# Exploring a minibinder for GrpE, one mutant at a time

The target is protein GrpE from Nitrososphaerota.

Target sequence: MNYMSENEDPTNEENNELIDNPGKTDDQTKKLEEENSDLKDKWQRALADYQNLERRTQVEISQRVSSKTNDLLLNFINIYEDFVRAENSLSKEKIDTSGIIAVIKNMENLLAENNIKPIDAIGEIFDPQLHEAVSMVVDDTLDEGTITQEVSKGYISGKAILKPSKVIVSKK

Starting binder sequence: SLAEKLFSALSKDSPERAKEFKKRLKIFMEALPGDVREQLESPVKEFIKEGGNARELSKIILALFYAAMGDEEKARKILSSN

Predicted starting complex, target first:
Amino acid sequence: MNYMSENEDPTNEENNELIDNPGKTDDQTKKLEEENSDLKDKWQRALADYQNLERRTQVEISQRVSSKTNDLLLNFINIYEDFVRAENSLSKEKIDTSGIIAVIKNMENLLAENNIKPIDAIGEIFDPQLHEAVSMVVDDTLDEGTITQEVSKGYISGKAILKPSKVIVSKK
Amino acid sequence: SLAEKLFSALSKDSPERAKEFKKRLKIFMEALPGDVREQLESPVKEFIKEGGNARELSKIILALFYAAMGDEEKARKILSSN
Repeated sequence: MNYMSENEDPTNEENNELIDNPGKTDDQTKKLEEENSDLKDKWQRALADYQNLERRTQVEISQRVSSKTNDLLLNFINIYEDFVRAENSLSKEKIDTSGIIAVIKNMENLLAENNIKPIDAIGEIFDPQLHEAVSMVVDDTLDEGTITQEVSKGYISGKAILKPSKVIVSKK
Repeated sequence: SLAEKLFSALSKDSPERAKEFKKRLKIFMEALPGDVREQLESPVKEFIKEGGNARELSKIILALFYAAMGDEEKARKILSSN
């Protein structure tokens, strides 16, 4: 097979083709190989971009789900504390609270079953990862930074702090 | 009723606390998926209005918790239990 017509003669507008019998075929093969390589590069970049987008999307979804779950858990804990507060008030007035106590116990069991625990505070050394100091008291008998009073309970879910304990700490 | 005792005690502590409690229940319910939210609307509204007994309130609270944790089937089973 002779490629007399594929390569342009030298006078054609910079069409440069040489045939060494399949010379035009060699040029077309090189061109196709370059296009294939370019398409492969584009495909690999598109795949990488897709994988990066999918990874970022999954991270963002996970962050939004975790944030919403924690907000709902804090809302649940606030409701629980309102029940405890109401029970304490009614009990001081000697009003029957057996129904409220039953609800409180169910909520406490639910928190425990799901690894949501109050943060230990009184008697512990202040830890800014767990506690928020709202006041200080002078007490020469205690180590510096000893928690003397718990103003409000903090809660932890596994290793995640849902809210810190608000505490009063000692100083010398 | 149970609700009357609860709201009276919270109001005595602070007028805003009873309002905040009712608001928290509404926000909590409204944050839930539509299927479970629809099942909770009437029980929550009835509790706020009339109260109820400890068993019914416990079902509402447990269902709210499990729905918040994403376990809609368990929340639904609790609400539908006899």

All structures and binding effects here are computed rather than measured, and only experiments could confirm them.

## 1. What happens when leucine replaces Phe65?

F65L is predicted to weaken binding relative to the starting design, our first reference. On the binder's fourth helix, Phe65 rests against the target's Leu73, Phe76, Leu110, Asn114 and Ile116. Leucine reaches only Phe76 and Leu110, which suggests it is too small to cover this largely hydrophobic patch.

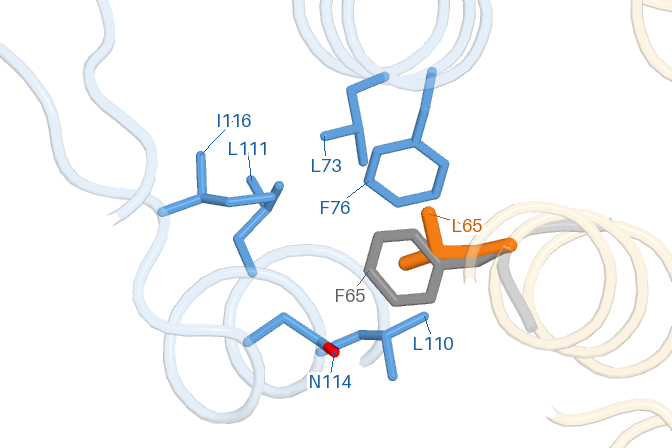
F65L beside the target's Leu73, Phe76, Leu110 and Ile116, with the old side chain gray, the new one orange and target residues blue. Dashes in these pictures mark polar contacts in a single prediction; the text counts only contacts that most of the models share.

## 2. How does the binder take K5V and F21N?

With K5V and F21N, predicted binding is much weaker. In the reference, Lys5 on the first helix forms a salt bridge with the target's Asp96, while Phe21 on the second lies against its Ile79, Asp82 and Phe83. The mutant cannot be placed reliably on the target, so its contacts are unknown. Losing either the charge or the ring could contribute.

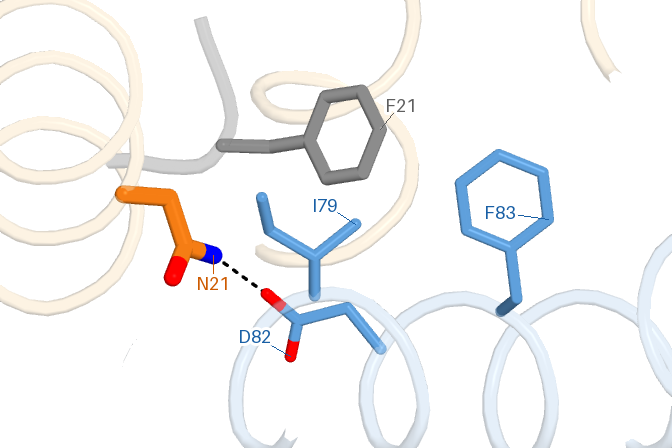
F21N with the target's Ile79, Asp82 and Phe83.

## 3. What does a lysine do at position 62?

L62K is computed to be favorable, and this mutant becomes the reference. On the fourth helix, both side chains lean on the target's Leu110. Lysine's hydrocarbon stem can preserve such a contact while its charged tip meets water, but the contacts alone do not explain the gain.

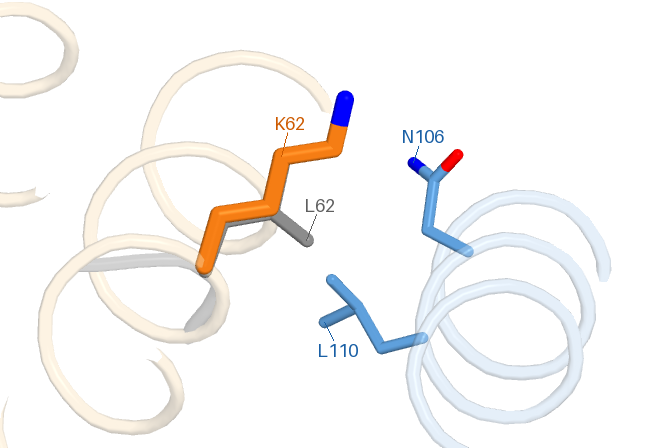
L62K near the target's Asn106 and Leu110.

## 4. What comes of K12R and R17Q?

K12R and R17Q leave predicted affinity about level, so the reference stays. Arginine at binder position 12 keeps the salt bridge to the target's Glu93. Glutamine at 17 replaces a positive charge close to the target's Arg85 with a hydrogen bond to it. That looks like sensible chemistry, yet the pair brings no clear benefit.

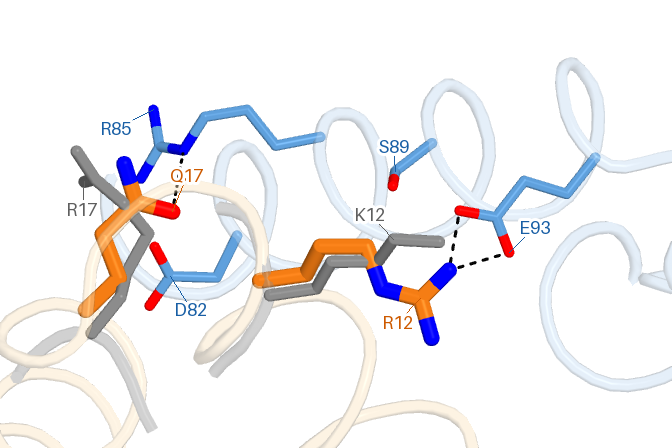
K12R and R17Q with the target's Asp82, Arg85 and Glu93.

## 5. How does the fourth helix respond to L57F, K62M, F65E and M69Y?

Together, L57F, K62M, F65E and M69Y make little difference to predicted binding and are not kept. The binder's Phe57 and Met62 retain their predecessors' partners. Glu65 loses the target's Leu73 and Ile116 but hydrogen-bonds to its Asn114, while the binder's Tyr69 touches both Leu73 and Asn114. These contacts may compensate for the missing Phe65 ring, though the mutations cannot be judged separately.

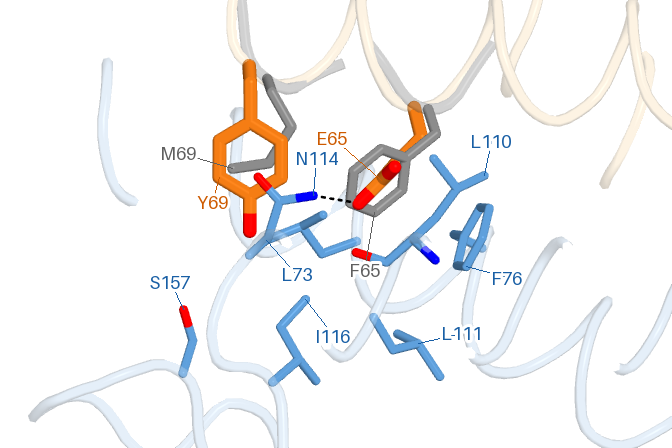
F65E and M69Y beside the target's Leu73, Phe76, Leu110 and Asn114.

## 6. What is the effect of F21Y and A31W?

Predicted affinity falls sharply with F21Y and A31W, both on the second helix. Tyr21 keeps the target's Phe83 but loses its Ile79 and Asp82, and Trp31 meets the target's Leu72 as alanine did. The binder's Lys5 also loses its salt bridge. The added hydroxyl or the bulky tryptophan may disturb how the binder sits.

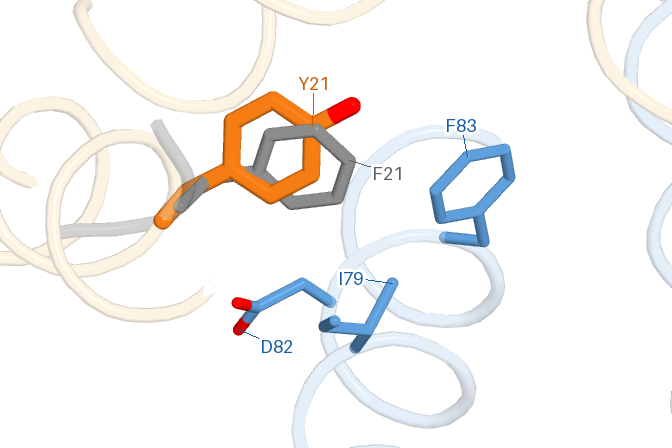
F21Y with the target's Ile79, Asp82 and Phe83.

## 7. What do S11E and S58N change?

S11E and S58N are predicted to strengthen binding, and both enter the reference. Binder position 11 has no consistent contact with the target before or after. On the fourth helix, Asn58 keeps serine's hydrogen bond to the target's Asn106 and also nestles against that residue and Val103. This closer fit is a plausible source of the gain, although Glu11 may contribute indirectly.

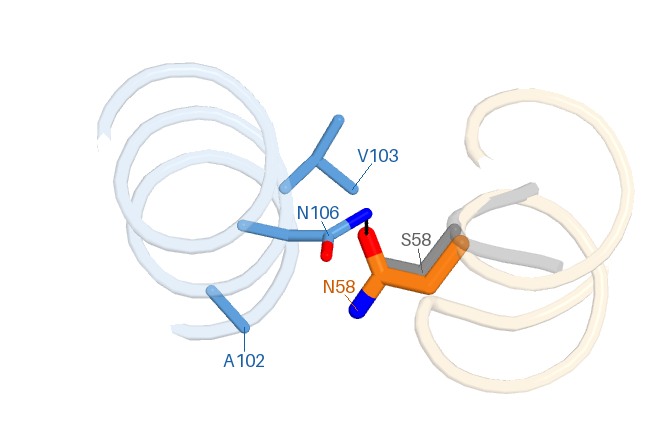
S58N facing the target's Ala102, Val103 and Asn106.

## 8. What if Leu2 becomes alanine?

L2A is computed to be roughly neutral and is not adopted here. Near the start of the binder, Leu2 covers the target's Gly99 and Ile100, whereas alanine only grazes Ile100. The binder's Lys5 picks up a contact with the target's Ile95. The leucine appears dispensable.

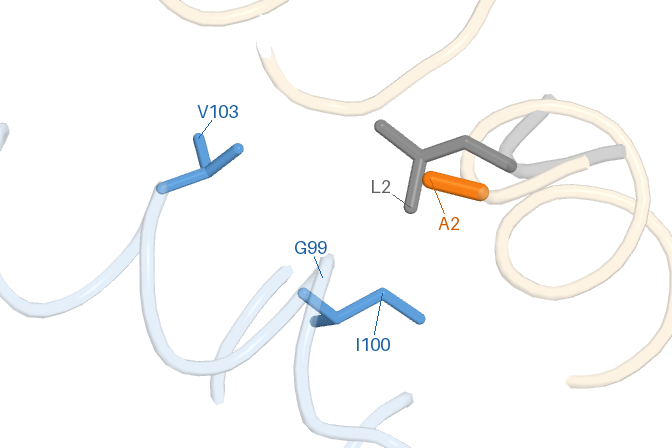
L2A near the target's Gly99, Ile100 and Val103.

## 9. How does A31V fare alongside N58S?

Predicted binding is weaker with A31V and N58S. The binder's Val31 touches the target's Leu72, but the backbone hydrogen bond from this position to the target's Lys68 disappears. Ser58 still bonds to the target's Asn106 while losing Val103. This fits a preference for asparagine at 58, without isolating it.

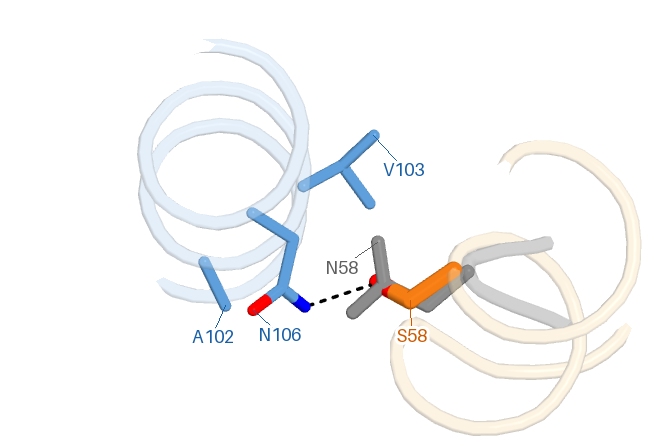
N58S facing the target's Ala102, Val103 and Asn106.

## 10. What follows from K5R, F21H, L32V and F65M?

The combination of K5R, F21H, L32V and F65M is computed to be highly unfavorable. Arg5 keeps a hydrogen bond to the backbone of the target's Asp96 but no salt bridge. His21 bonds to the target's Asp82 and loses its Phe83. Met65 covers much of the old patch, trading the target's Ile116 for Leu111, and binder loop position 32 stays clear of the interface. Lost aromatic packing is one possible cause.

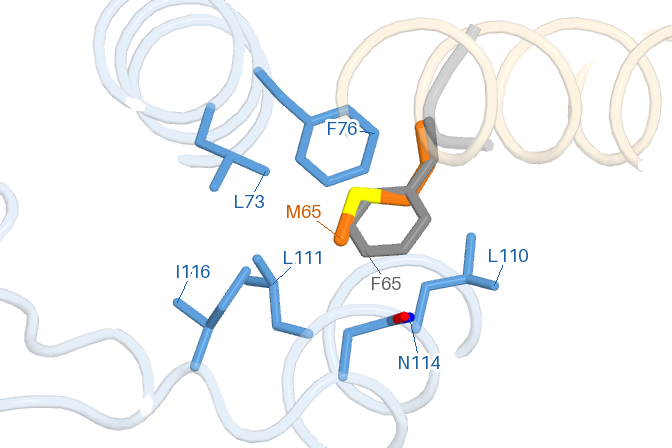
F65M among the target's Leu73, Phe76, Leu110, Leu111 and Ile116.

## 11. What does alanine do at position 65?

F65A is predicted to weaken binding greatly. Alanine stays near the target's Phe76 and Leu110 but cannot reach Leu73, Asn114 or Ile116, and the binder's Ile61 loses the target's Phe83. As with leucine, shrinking this side chain without any compensating mutation seems to leave the patch poorly filled.

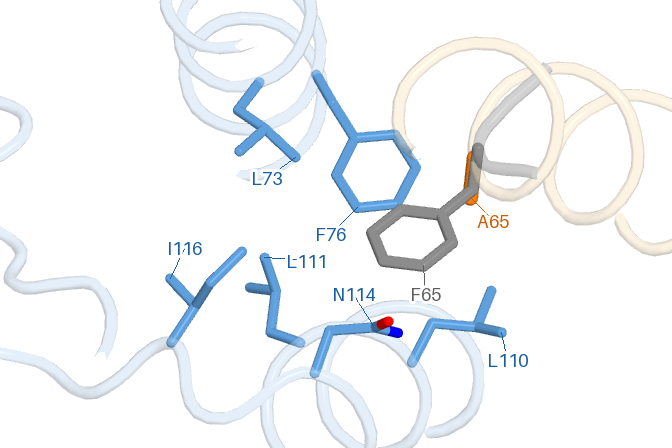
F65A beside the target's Leu73, Phe76, Leu110 and Ile116.

## 12. Where do R17L, N58V, A68N and M69H lead?

With R17L, N58V, A68N and M69H, predicted affinity falls steeply. The binder's Leu17 and Asn68 still touch the target's Arg85 and Leu72, respectively. Val58 stays against the target's Val103 and Asn106, but its side chain cannot hydrogen-bond, and His69 loses the target's Asn114. Those losses may matter, as may placing polar groups beside the target's Leu72 and Leu73.

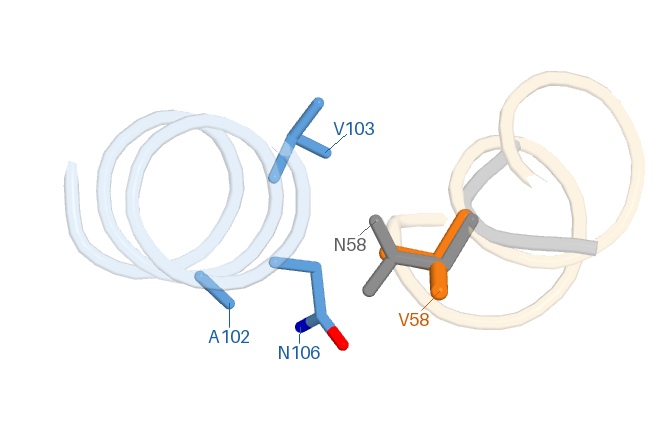
N58V facing the target's Ala102, Val103 and Asn106.

## 13. What do L2A, L57I, I61L and E72F do together?

Predicted affinity rises with L2A, L57I, I61L and E72F, and all are carried forward. Ala2 only brushes the target, and binder position 72 makes no lasting contact with it. Ile57 keeps the target's Phe83 and Val103, while Leu61 keeps Phe83 and Met107 but loses Phe76. Elsewhere, the binder's Arg17 gains a salt bridge to the target's Asp82. Reshaping the hydrophobic side chains may seat the helices better, but no single mutation can take the credit.

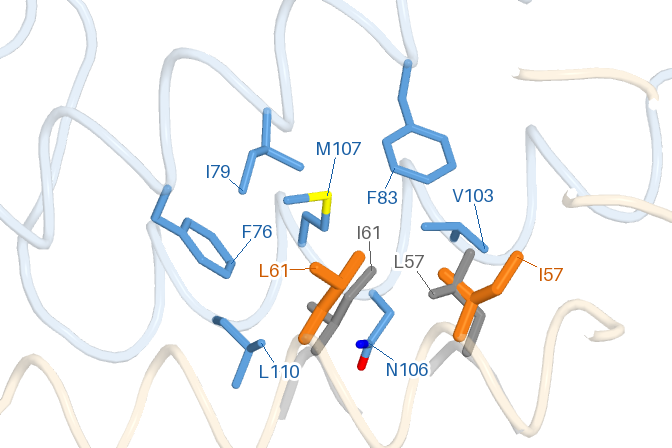
I61L and L57I with the target's Phe76, Phe83, Val103 and Met107.

## 14. How do L6M, R24K, L25Q and A54M play out?

L6M, R24K, L25Q and A54M make predicted binding far weaker. The methionines extend their reach, Met6 to the target's Ala86 and Met54 to its Ala102 and Val103. However, Lys24 lacks arginine's salt bridge to the target's Asp82, Gln25 makes only a glancing contact, and the binder's Lys5 lets go of the target's Ile95 and Asp96. The extra bulk may displace useful interactions.

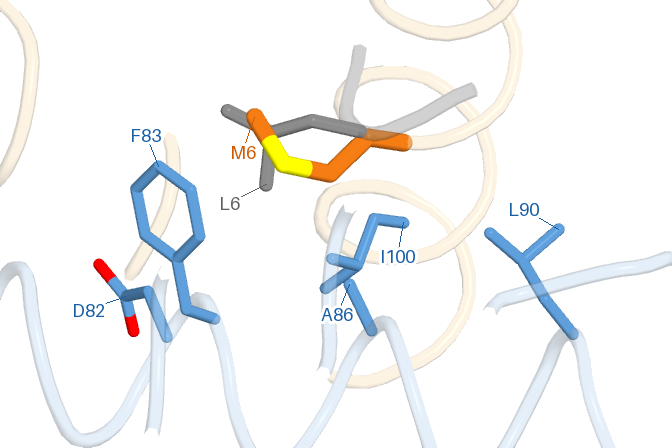
L6M near the target's Phe83, Ala86, Leu90 and Ile100.

## 15. What happens with isoleucine at position 12?

K12I is computed to be unfavorable. On the first helix, Lys12 forms a salt bridge with the target's Glu93, which uncharged isoleucine cannot do. The binder's Lys5 also loses its bonds to the target's Asp96. Since arginine kept the Glu93 bridge in a neutral mutant, positive charge seems to be what this position needs.

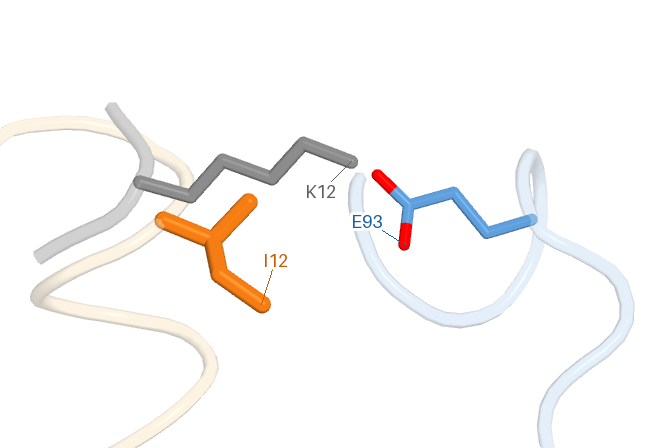
K12I beside the target's Glu93.

## 16. What is the result of F28V, N58A, L61A and F65A?

F28V, N58A, L61A and F65A are predicted to weaken binding severely. Val28 loses the target's Phe76 and only skims Leu72 and Asn75. Ala58 gives up the hydrogen bond to the target's Asn106, Ala61 loses its Phe83, and Ala65 again reaches only Phe76 and Leu110. F65A alone carries a large predicted penalty, so the cost of the others is uncertain.

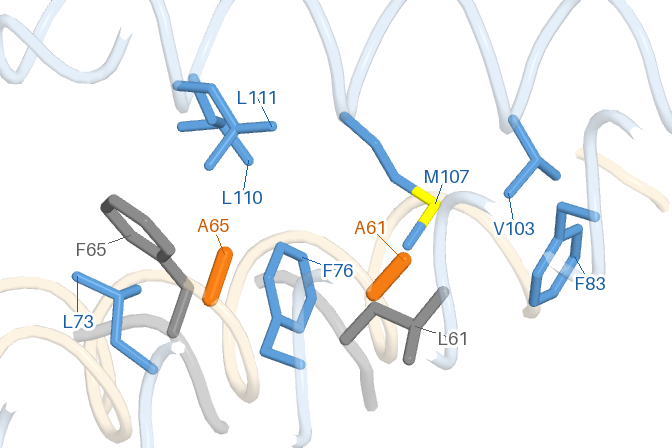
F65A and L61A with the target's Leu73, Phe76, Phe83, Met107 and Leu110.

## 17. How does the binder respond to K5A and A68V?

Predicted binding is essentially unchanged with K5A and A68V, and the reference stands. Ala5 gives up the target's Ile95 and Asp96. The binder's Val68 loses a backbone hydrogen bond to the target's Thr69 but touches Leu73 as well as Leu72. Either the new packing offsets the losses or the Lys5 salt bridge matters less than it appears to.

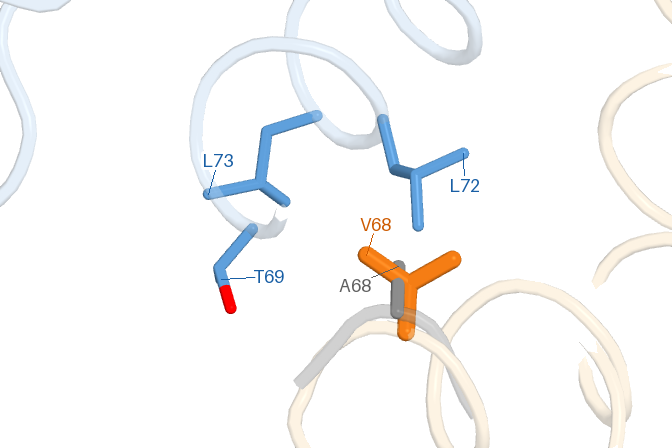
A68V beside the target's Thr69, Leu72 and Leu73.

## 18. What does glutamate do at position 57?

With I57E, predicted affinity falls. Ile57 sits against the target's Phe83 and Val103, while glutamate makes only slight contact with Val103. The binder's Phe21 also loses Phe83. A charge probably suits this oily site poorly, since leucine, isoleucine and phenylalanine all maintain the packing.

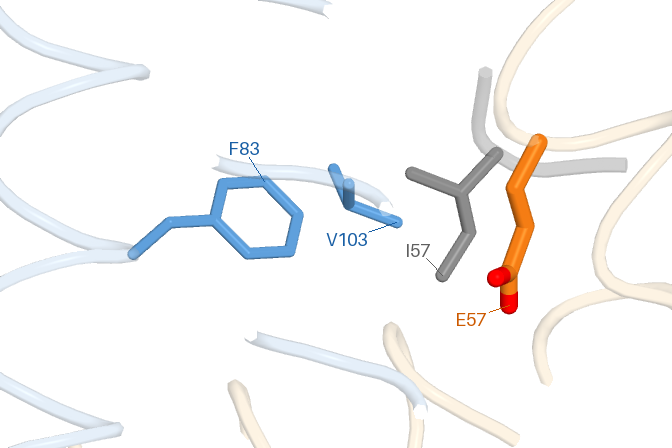
I57E with the target's Phe83 and Val103.

## What GrpE wants from a binder

The best design overall is mutant 13, which carries L2A, S11E, L57I, S58N, I61L, L62K and E72F. Its predicted binding is much stronger than that of the starting design, and its interface is modelled with confidence.

Final binder sequence: SAAEKLFSALEKDSPERAKEFKKRLKIFMEALPGDVREQLESPVKEFIKEGGNAREINKILKALFYAAMGDFEKARKILSSN

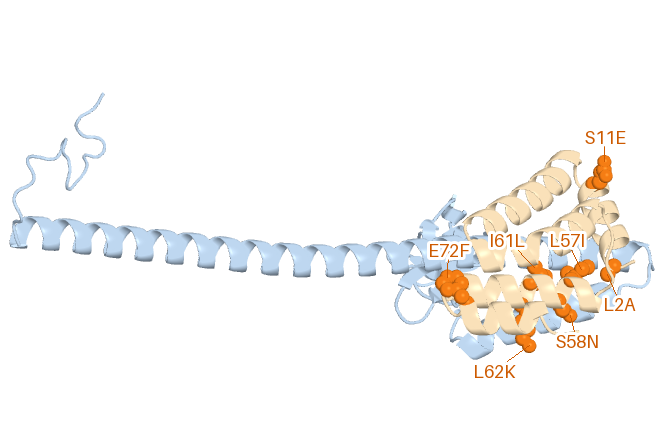
The final complex, with the target pale blue, the binder pale orange and side chains that differ from the start as orange spheres.

The predictions favor a hydrophobic center built from the binder's second and fourth helices. Phe65 covers the target's Leu73, Phe76, Leu110 and Ile116, with Phe28 alongside at Leu72 and Phe76. The binder's Phe21, Ile57 and Leu61 gather around the target's Phe83. Every mutant that replaces Phe21 has much weaker predicted binding, though each carries other mutations too.

Around that center, the predictions favor matched polar groups: a positive residue at binder position 12 for the target's Glu93, and asparagine at 58 for its Asn106. Lysine is preferred to leucine at 62. The binder's Arg17 and Arg24 both pair with the target's Asp82, though neither is tested alone, while Leu2 and perhaps Lys5 can be spared.

The clearest things to avoid, according to the predictions, are shrinking Phe65 without compensation, putting a negative charge at 57 and removing the positive charge at 12.